# Substitutions in a minibinder against a bacteriocin immunity protein

The target was a bacteriocin immunity protein from Companilactobacillus.

Target sequence: MKTNQEKVDEMMNQLSTAFSDPEVKKYSELKDLIFKAATELEKNGNVDLVSSRLSKKMTIYYLSHKKEFPRAAVDLFNQISQRRMKYDSTALAAIMLPVVF

Starting binder: SPEDPETEELIIQIVQYMLMLMSEDADTEAILAEIKDLYKALLKSKGREPEPAEVDDFVADVDKAKDQGNQEGFYKIVDVLFEI

Co-folded model of the target and the binder:
């Protein structure tokens, strides 16, 4: 089980890797989305909220910028989406075991 | 006319799941099931009754686009989503 800080550090590393990618740097709006997400995560430490916001913004970008979504953007999208799904499953399991007596 | 907010949100959600299909670790069956339900809701948001064959064909097209291993197939699906 990862602490919140470990989750933040891992996501910051994923954002930094995507931000530094040469193909991502070609597309200024995509680069800005990633940078702003890193800023938000550093400020609030809320991995789930920042992941949700970023994944939606990346989806809207994908829809409006055909052929401007490099593999590094796909990888980032899936990294933040898979983590959110795993976190939600863990939270759901905790909710499904209520203290009832 | 411009899409209403409900229709736009459903399209966004479908595309989010399509992007998730590009992962090596994707749970394809579960993701396609979610896309199926979202496409039914999308048709209803446009005032159309979801026909089982039309829904199954759309899901099969998404599955086929995934197997082609790149984004080009998905962009064709995106065009369909905006045309219904």
């Amino acid at each position: 089980m990862k602490t919140n800080q470990e989750k933040v550090d891992e996501m910051m590393n994923q954002l930094s890797t995507a931000f530094s990618d040469p193909e991502v740097k070609k597309y200024s709006e995509l680069k800005d989305l990633i940078f702003k997400a890193a800023t938000e995560l550093e400020k609030n430490g809320n991995v789930d909220l920042v992941s949700s916001r970023l994944s939606k913004k990346m989806t809207i970008y994908y829809l409006s910028h055909k052929k401007e979504f490099p593999r590094a953007a796909v990888d980032l999208f899936n990294q933040i989406s898979q983590r959110r799904m795993k976190y939600d499953s863990t939270a759901l399991a905790a909710i499904m075991l209520p203290v009832v007596f | 006319s411009p899409e209403d907010p409900e229709t736009e949100e459903l399209i966004i959600q479908i595309v989010q799941y399509m992007l998730m299909l590009m992962s090596e670790d994707a749970d394809t069956e579960a993701i396609l099931a979610e896309i199926k339900d979202l496409y039914k809701a999308l048709l209803k948001s446009k005032g159309r009754e979801p026909e089982p064959a039309e829904v199954d064909d759309f899901v099969a097209d998404v599955d086929k686009a995934k197997d082609q291993g790149n984004q080009e197939g998905f962009y064709k699906i995106v065009d369909v989503l905006f045309e219904i």

Every structure here was computed and every binding outcome predicted from those models, with nothing measured.

## L19->F and S23->D

The first candidate changed binder L19, which lay against target Y62 and F77 from helix 1, and S23, a loop residue touching target N78. Predicted affinity was much lower than for the starting design, which remained the reference, the best design so far. No reliable binding arrangement emerged. The larger ring may have crowded the site, or the new charge may have been unwelcome.

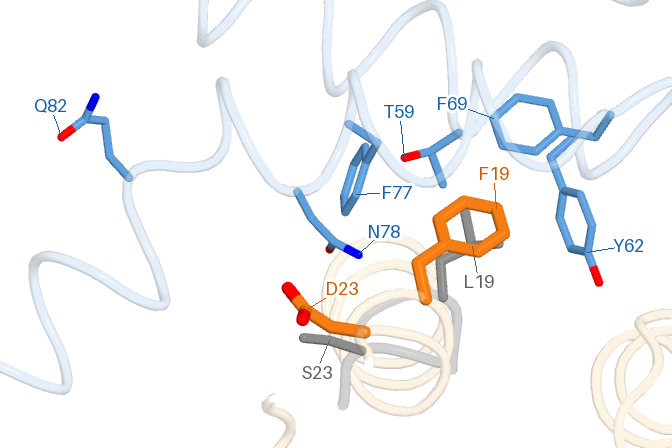
L19->F and S23->D near target Y62, F77 and N78, with old side chains in gray, new ones in orange and target residues in blue. In every panel, a dashed line is a polar contact in that particular model; the text goes by what most predictions agree on, which may be fewer bonds.

## Y75->A and F82->Q

On binder helix 4, Y75 rested against target Y62, K66 and K67 and hydrogen-bonded to the K67 backbone, while F82 touched target L63. Replacing both rings was predicted to be advantageous, and this candidate became the reference.

The binder shifted, bringing its V78 from target L63 to K66, which A75 also touched. Binder Q82 hydrogen-bonded to target K66 and the L63 backbone. An amide can satisfy polar groups that a phenyl ring cannot, which may have helped, though neither substitution was tested alone.

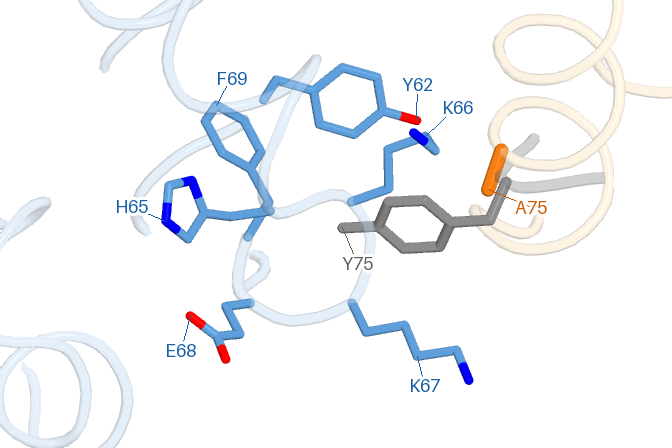
Y75->A beside target Y62, K66 and K67.

## Q82->W

Tryptophan replaced binder Q82, the hydrogen-bonding partner of target L63 and K66. Predicted affinity fell sharply. Binder W82 and V78 both packed against target L63, but the glutamine's hydrogen bonds were gone, suggesting that polar contacts mattered more here than added hydrophobic surface.

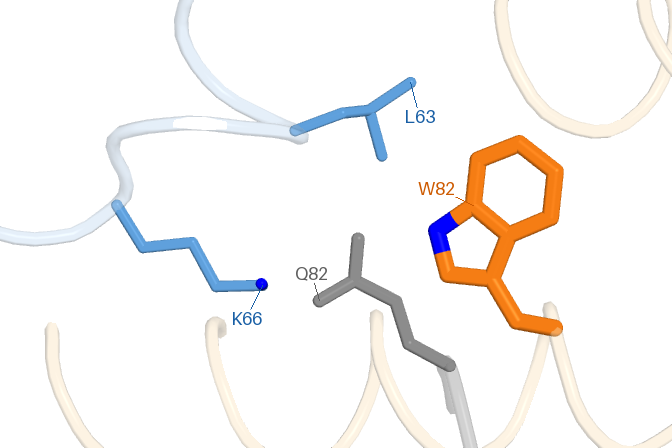
Q82->W beside target L63 and K66.

## L19->E and M20->I

In the reference, binder L19 sat among target Y62, F69 and F77, and M20 touched target M96. Changing them to glutamate and isoleucine was predicted to be severely damaging. The binder could not be placed with confidence. Burying a charge among aromatic rings is costly and seems the likelier cause, although isoleucine may have contributed.

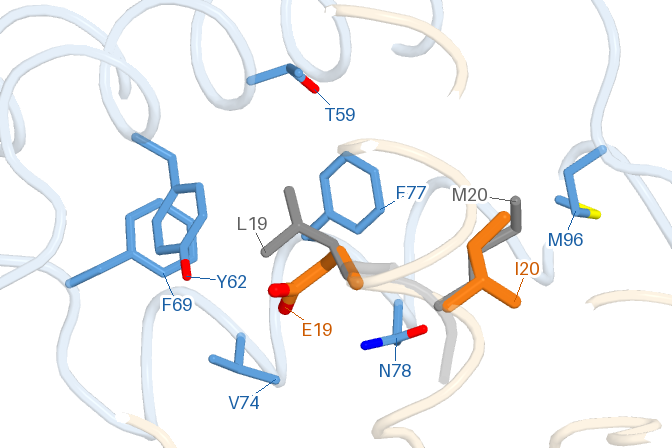
L19->E and M20->I, with the variant laid onto the earlier pose, near target Y62, F69, F77 and M96.

## I12->S and E34->V

This candidate changed binder I12, which touched target T59 and I60, and E34, a helix 2 residue with no consistent partner. Its predicted affinity was far lower. The binder moved, and S12 only grazed target T59. Lost hydrophobic packing plausibly outweighed a new hydrogen bond from binder Q16 to target R84.

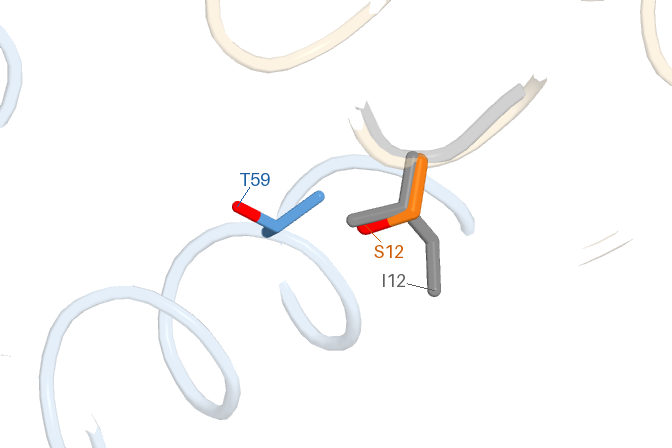
I12->S beside target T59, with the old binder laid onto the new pose.

## E6->L and Q71->R

Binder E6, early in helix 1, had no lasting target contact, while Q71 on helix 4 hydrogen-bonded to the backbone of target F69. With leucine and arginine in their places, predicted affinity was higher, and both were carried into the new reference.

L6 still had no steady partner, and binder R71 kept the same backbone bond. The pose shifted, however, adding packing of binder M22 against target Y62 and binder Q82 against target L63. That reseating may explain the gain, but the substituted residues' own contacts did not.

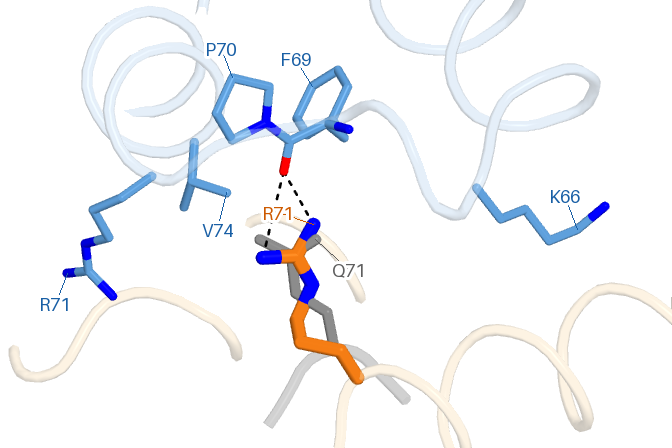
Binder Q71->R near target F69, P70 and R71.

## E9->V

Valine replaced binder E9, which formed a salt bridge from helix 1 to target K56. The substitution was predicted to be highly damaging. V9 merely brushed target L92. Short and uncharged, valine cannot pair with lysine, so the missing salt bridge was the likely cause.

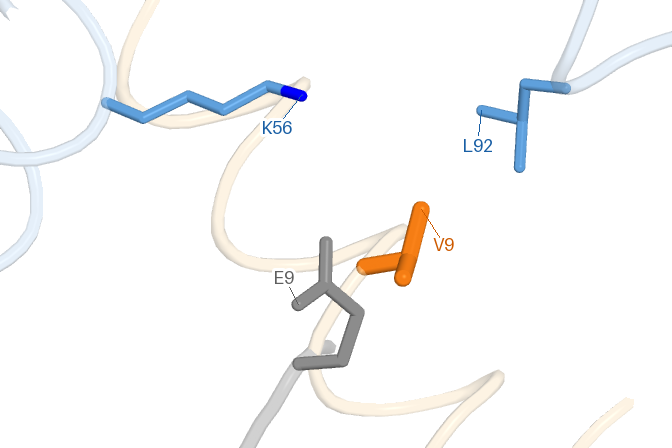
E9->V near target K56 and L92.

## I12->P and M20->F

Proline replaced binder I12, then resting on target T59, and phenylalanine replaced M20, in light contact with target F77, N78 and M85. Predicted affinity was lower. The binder adopted a different pose, with F20 against target D48, L49 and S52, and P12 skimming target R84 and M85. Proline may have distorted helix 1, or the new ring may have favored another patch.

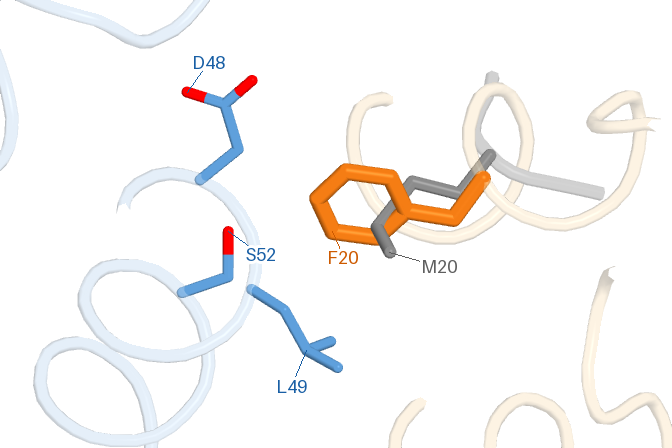
M20->F near target D48, L49 and S52, with the old binder laid onto the new pose.

## S23->E

Binder S23, in a loop just within reach of target R71, V74 and N78, became glutamate. This was predicted to be tolerated, with little change, and the reference kept serine. E23 formed a salt bridge with target R71 and a hydrogen bond with N78, but also approached the target's negatively charged D75. Repulsion may have canceled the gains.

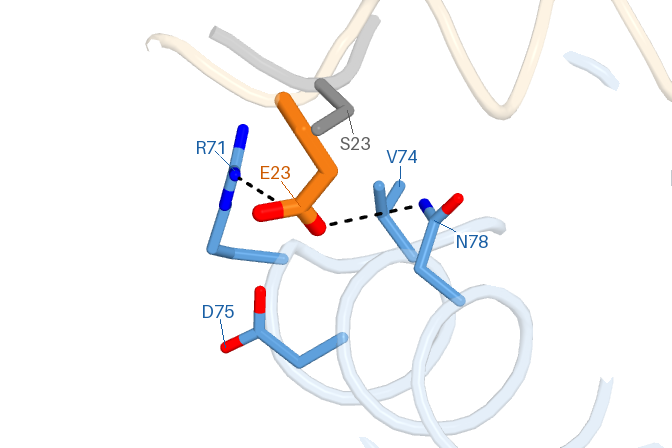
S23->E among target R71, V74, D75 and N78.

## M22->K and F74->H

Binder M22 lay against target Y62 and V74, while binder F74 on helix 4 scarcely reached that tyrosine. Substituting lysine and histidine gave much lower predicted affinity.

H74 hydrogen-bonded to target Y62 and the K67 backbone, but K22 no longer packed against Y62. The binder also shifted, losing its salt bridge to target K56 and the hydrogen bond from its R71 to target F69. The new contacts apparently did not repay those losses.

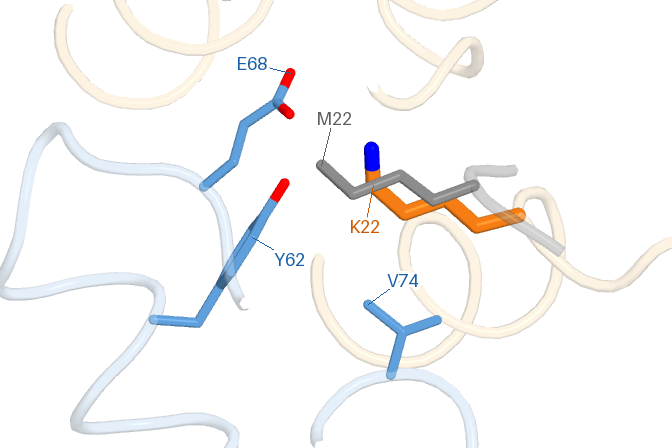
M22->K near target Y62, E68 and V74.

## V15->T

Binder V15, on helix 1 against target T59, Y62 and L63, became threonine. Predicted affinity rose, and T15 joined the reference.

Threonine kept the same partners, while binder I11 gained packing against target L63 and binder Q82 regained its hydrogen bond to that residue's backbone. Threonine has nearly valine's shape, with a hydroxyl replacing a methyl, so it may have allowed a better fit nearby. No hydrogen bond from that hydroxyl to the target appeared.

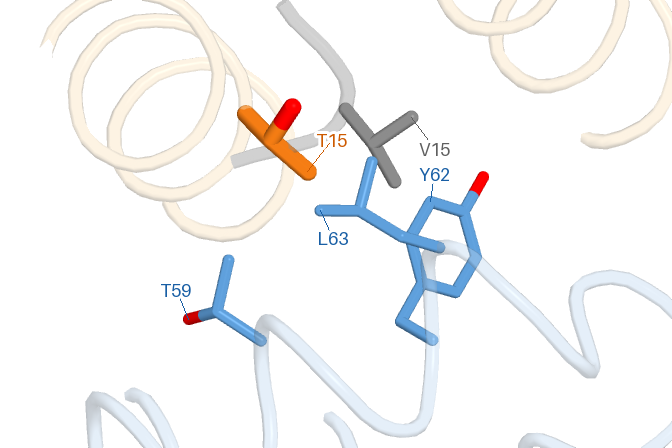
V15->T against target T59, Y62 and L63.

## E34->Q and Q82->E

This candidate neutralized binder E34, which lacked a regular partner, and put a charge on Q82, which hydrogen-bonded to target K66 and the L63 backbone. The pair was predicted to be strongly damaging.

Q34 only grazed target D88 and S89, and E82 kept just faint contact with target L63 and K66. Although attractive to lysine in principle, glutamate cannot donate a hydrogen bond to a backbone carbonyl, which may explain part of the loss.

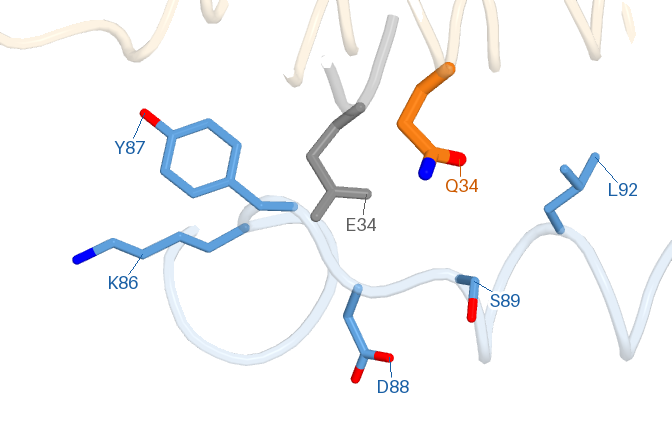
E34->Q near target Y87, D88 and S89.

## K44->I

Binder K44, on helix 2 with no persistent target contact, became isoleucine. Predicted affinity dropped steeply. I44 had no steady partner either, so the contacts did not explain the result. An effect on the binder's own helix was one possibility.

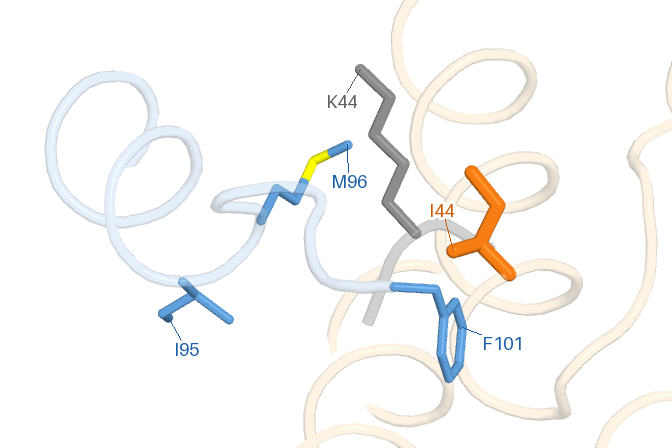
K44->I with target I95, M96 and F101.

## D37->P and S45->V

Proline and valine replaced binder D37 and S45, helix 2 residues that did not consistently meet the target. Predicted affinity was about the same, and neither was kept. In a shifted pose, V45 rested on target I95 and P37 brushed target M96, V99 and V100. The added packing may have offset the usual cost of proline in a helix.

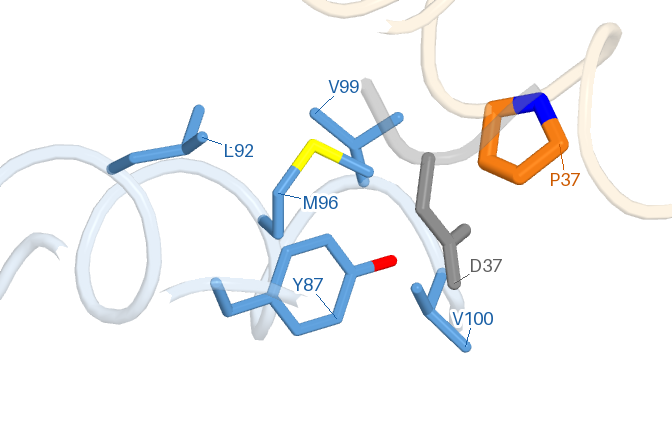
D37->P near target M96, V99 and V100.

## E9->S and Q16->Y

Binder E9 paired with target K56, while Q16 hydrogen-bonded to target T59 and lay against T59 and F77. Exchanging them for serine and tyrosine was predicted to be very damaging.

The binder shifted, with Y16 against target F77, S81, L92 and M96 and S9 making only glancing contacts. Both the salt bridge and the hydrogen bond disappeared. As E9->V suggested, losing the bridge could have accounted for much of the drop.

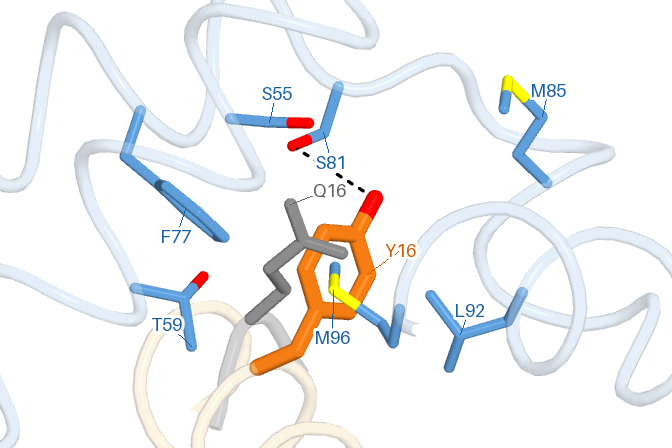
Q16->Y among target T59, F77, S81, L92 and M96.

## Q16->K and Q82->W

Both substitutions removed hydrogen-bonding binder glutamines: Q16, bonded to target T59, and Q82, bonded to target L63 and K66. Predicted affinity was far below that of the reference, and no dependable pose was found. Q82->W had already been costly alone in an earlier reference, so the lysine's share was unclear.

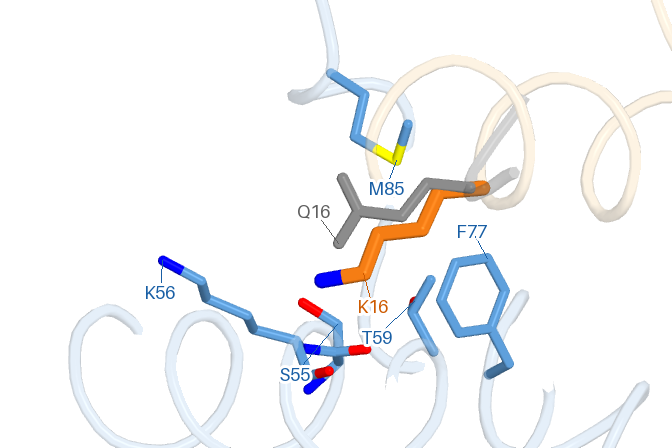
Q16->K near target K56, T59 and F77, with the variant laid onto the earlier pose.

## Q16->S and K44->L

Serine replaced binder Q16, the partner of target T59 and F77, and leucine replaced K44, which had no regular contact. The combination was predicted to be heavily damaging.

S16 still touched target T59 but lost the hydrogen bond and the F77 contact, probably because it was too short. L44 barely reached target M96. Given the result of K44->I, either substitution could have been responsible.

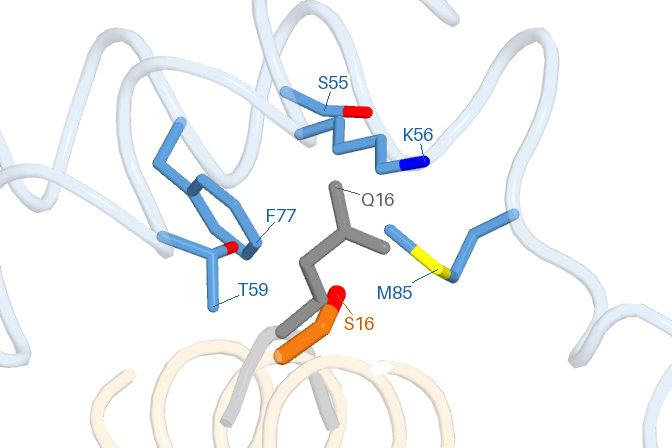
Q16->S near target T59 and F77.

## The best design

Final binder: SPEDPLTEELIIQITQYMLMLMSEDADTEAILAEIKDLYKALLKSKGREPEPAEVDDFVADVDKAKDQGNREGFAKIVDVLQEI

This design carried E6->L, V15->T, Q71->R, Y75->A and F82->Q. Its predicted affinity was much higher than that of the starting binder, and its interface was modeled with confidence.

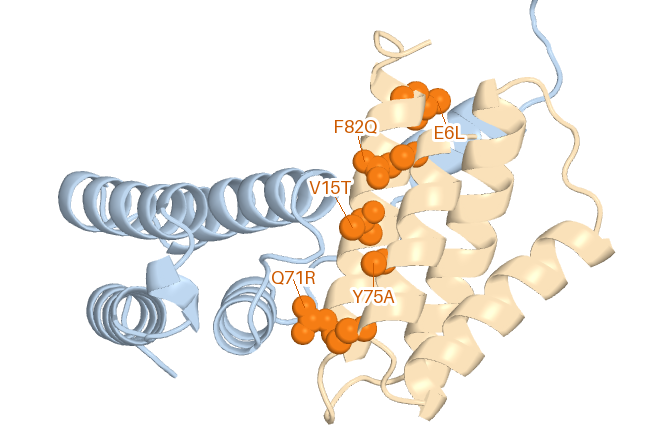
The final complex, with the target in pale blue, the binder in pale orange and side chains that differ from the start as orange spheres.

## What this target wants from a binder

The predictions favored an interface carried by binder helices 1 and 4. On helix 1, they favored an acidic residue at 9 for target K56, a hydrophobic one at 12 for target T59 and I60, and threonine over valine at 15. Glutamine at 16 reached both target T59 and F77. Leucine at 19 fitted among target Y62, F69 and F77, and methionine at 22 covered target Y62 and V74. Positions 12, 16, 19 and 22 were only changed in pairs, so those preferences are less certain.

On helix 4, the favored design surrounded target K66 with small A75, hydrophobic V78 and acidic D79. It also hydrogen-bonded to the target backbone, from binder R71 to F69 and from the neutral amide of binder Q82 to L63.

The predictions argued against removing the salt bridge at binder position 9, putting tryptophan at 82 or putting isoleucine at 44, even though 44 lacked a steady contact. Candidates with a charge at 19, 22 or 82, or a ring at 19, also fared poorly. New contacts generally brought no predicted benefit when they cost the established salt bridge or hydrogen bonds.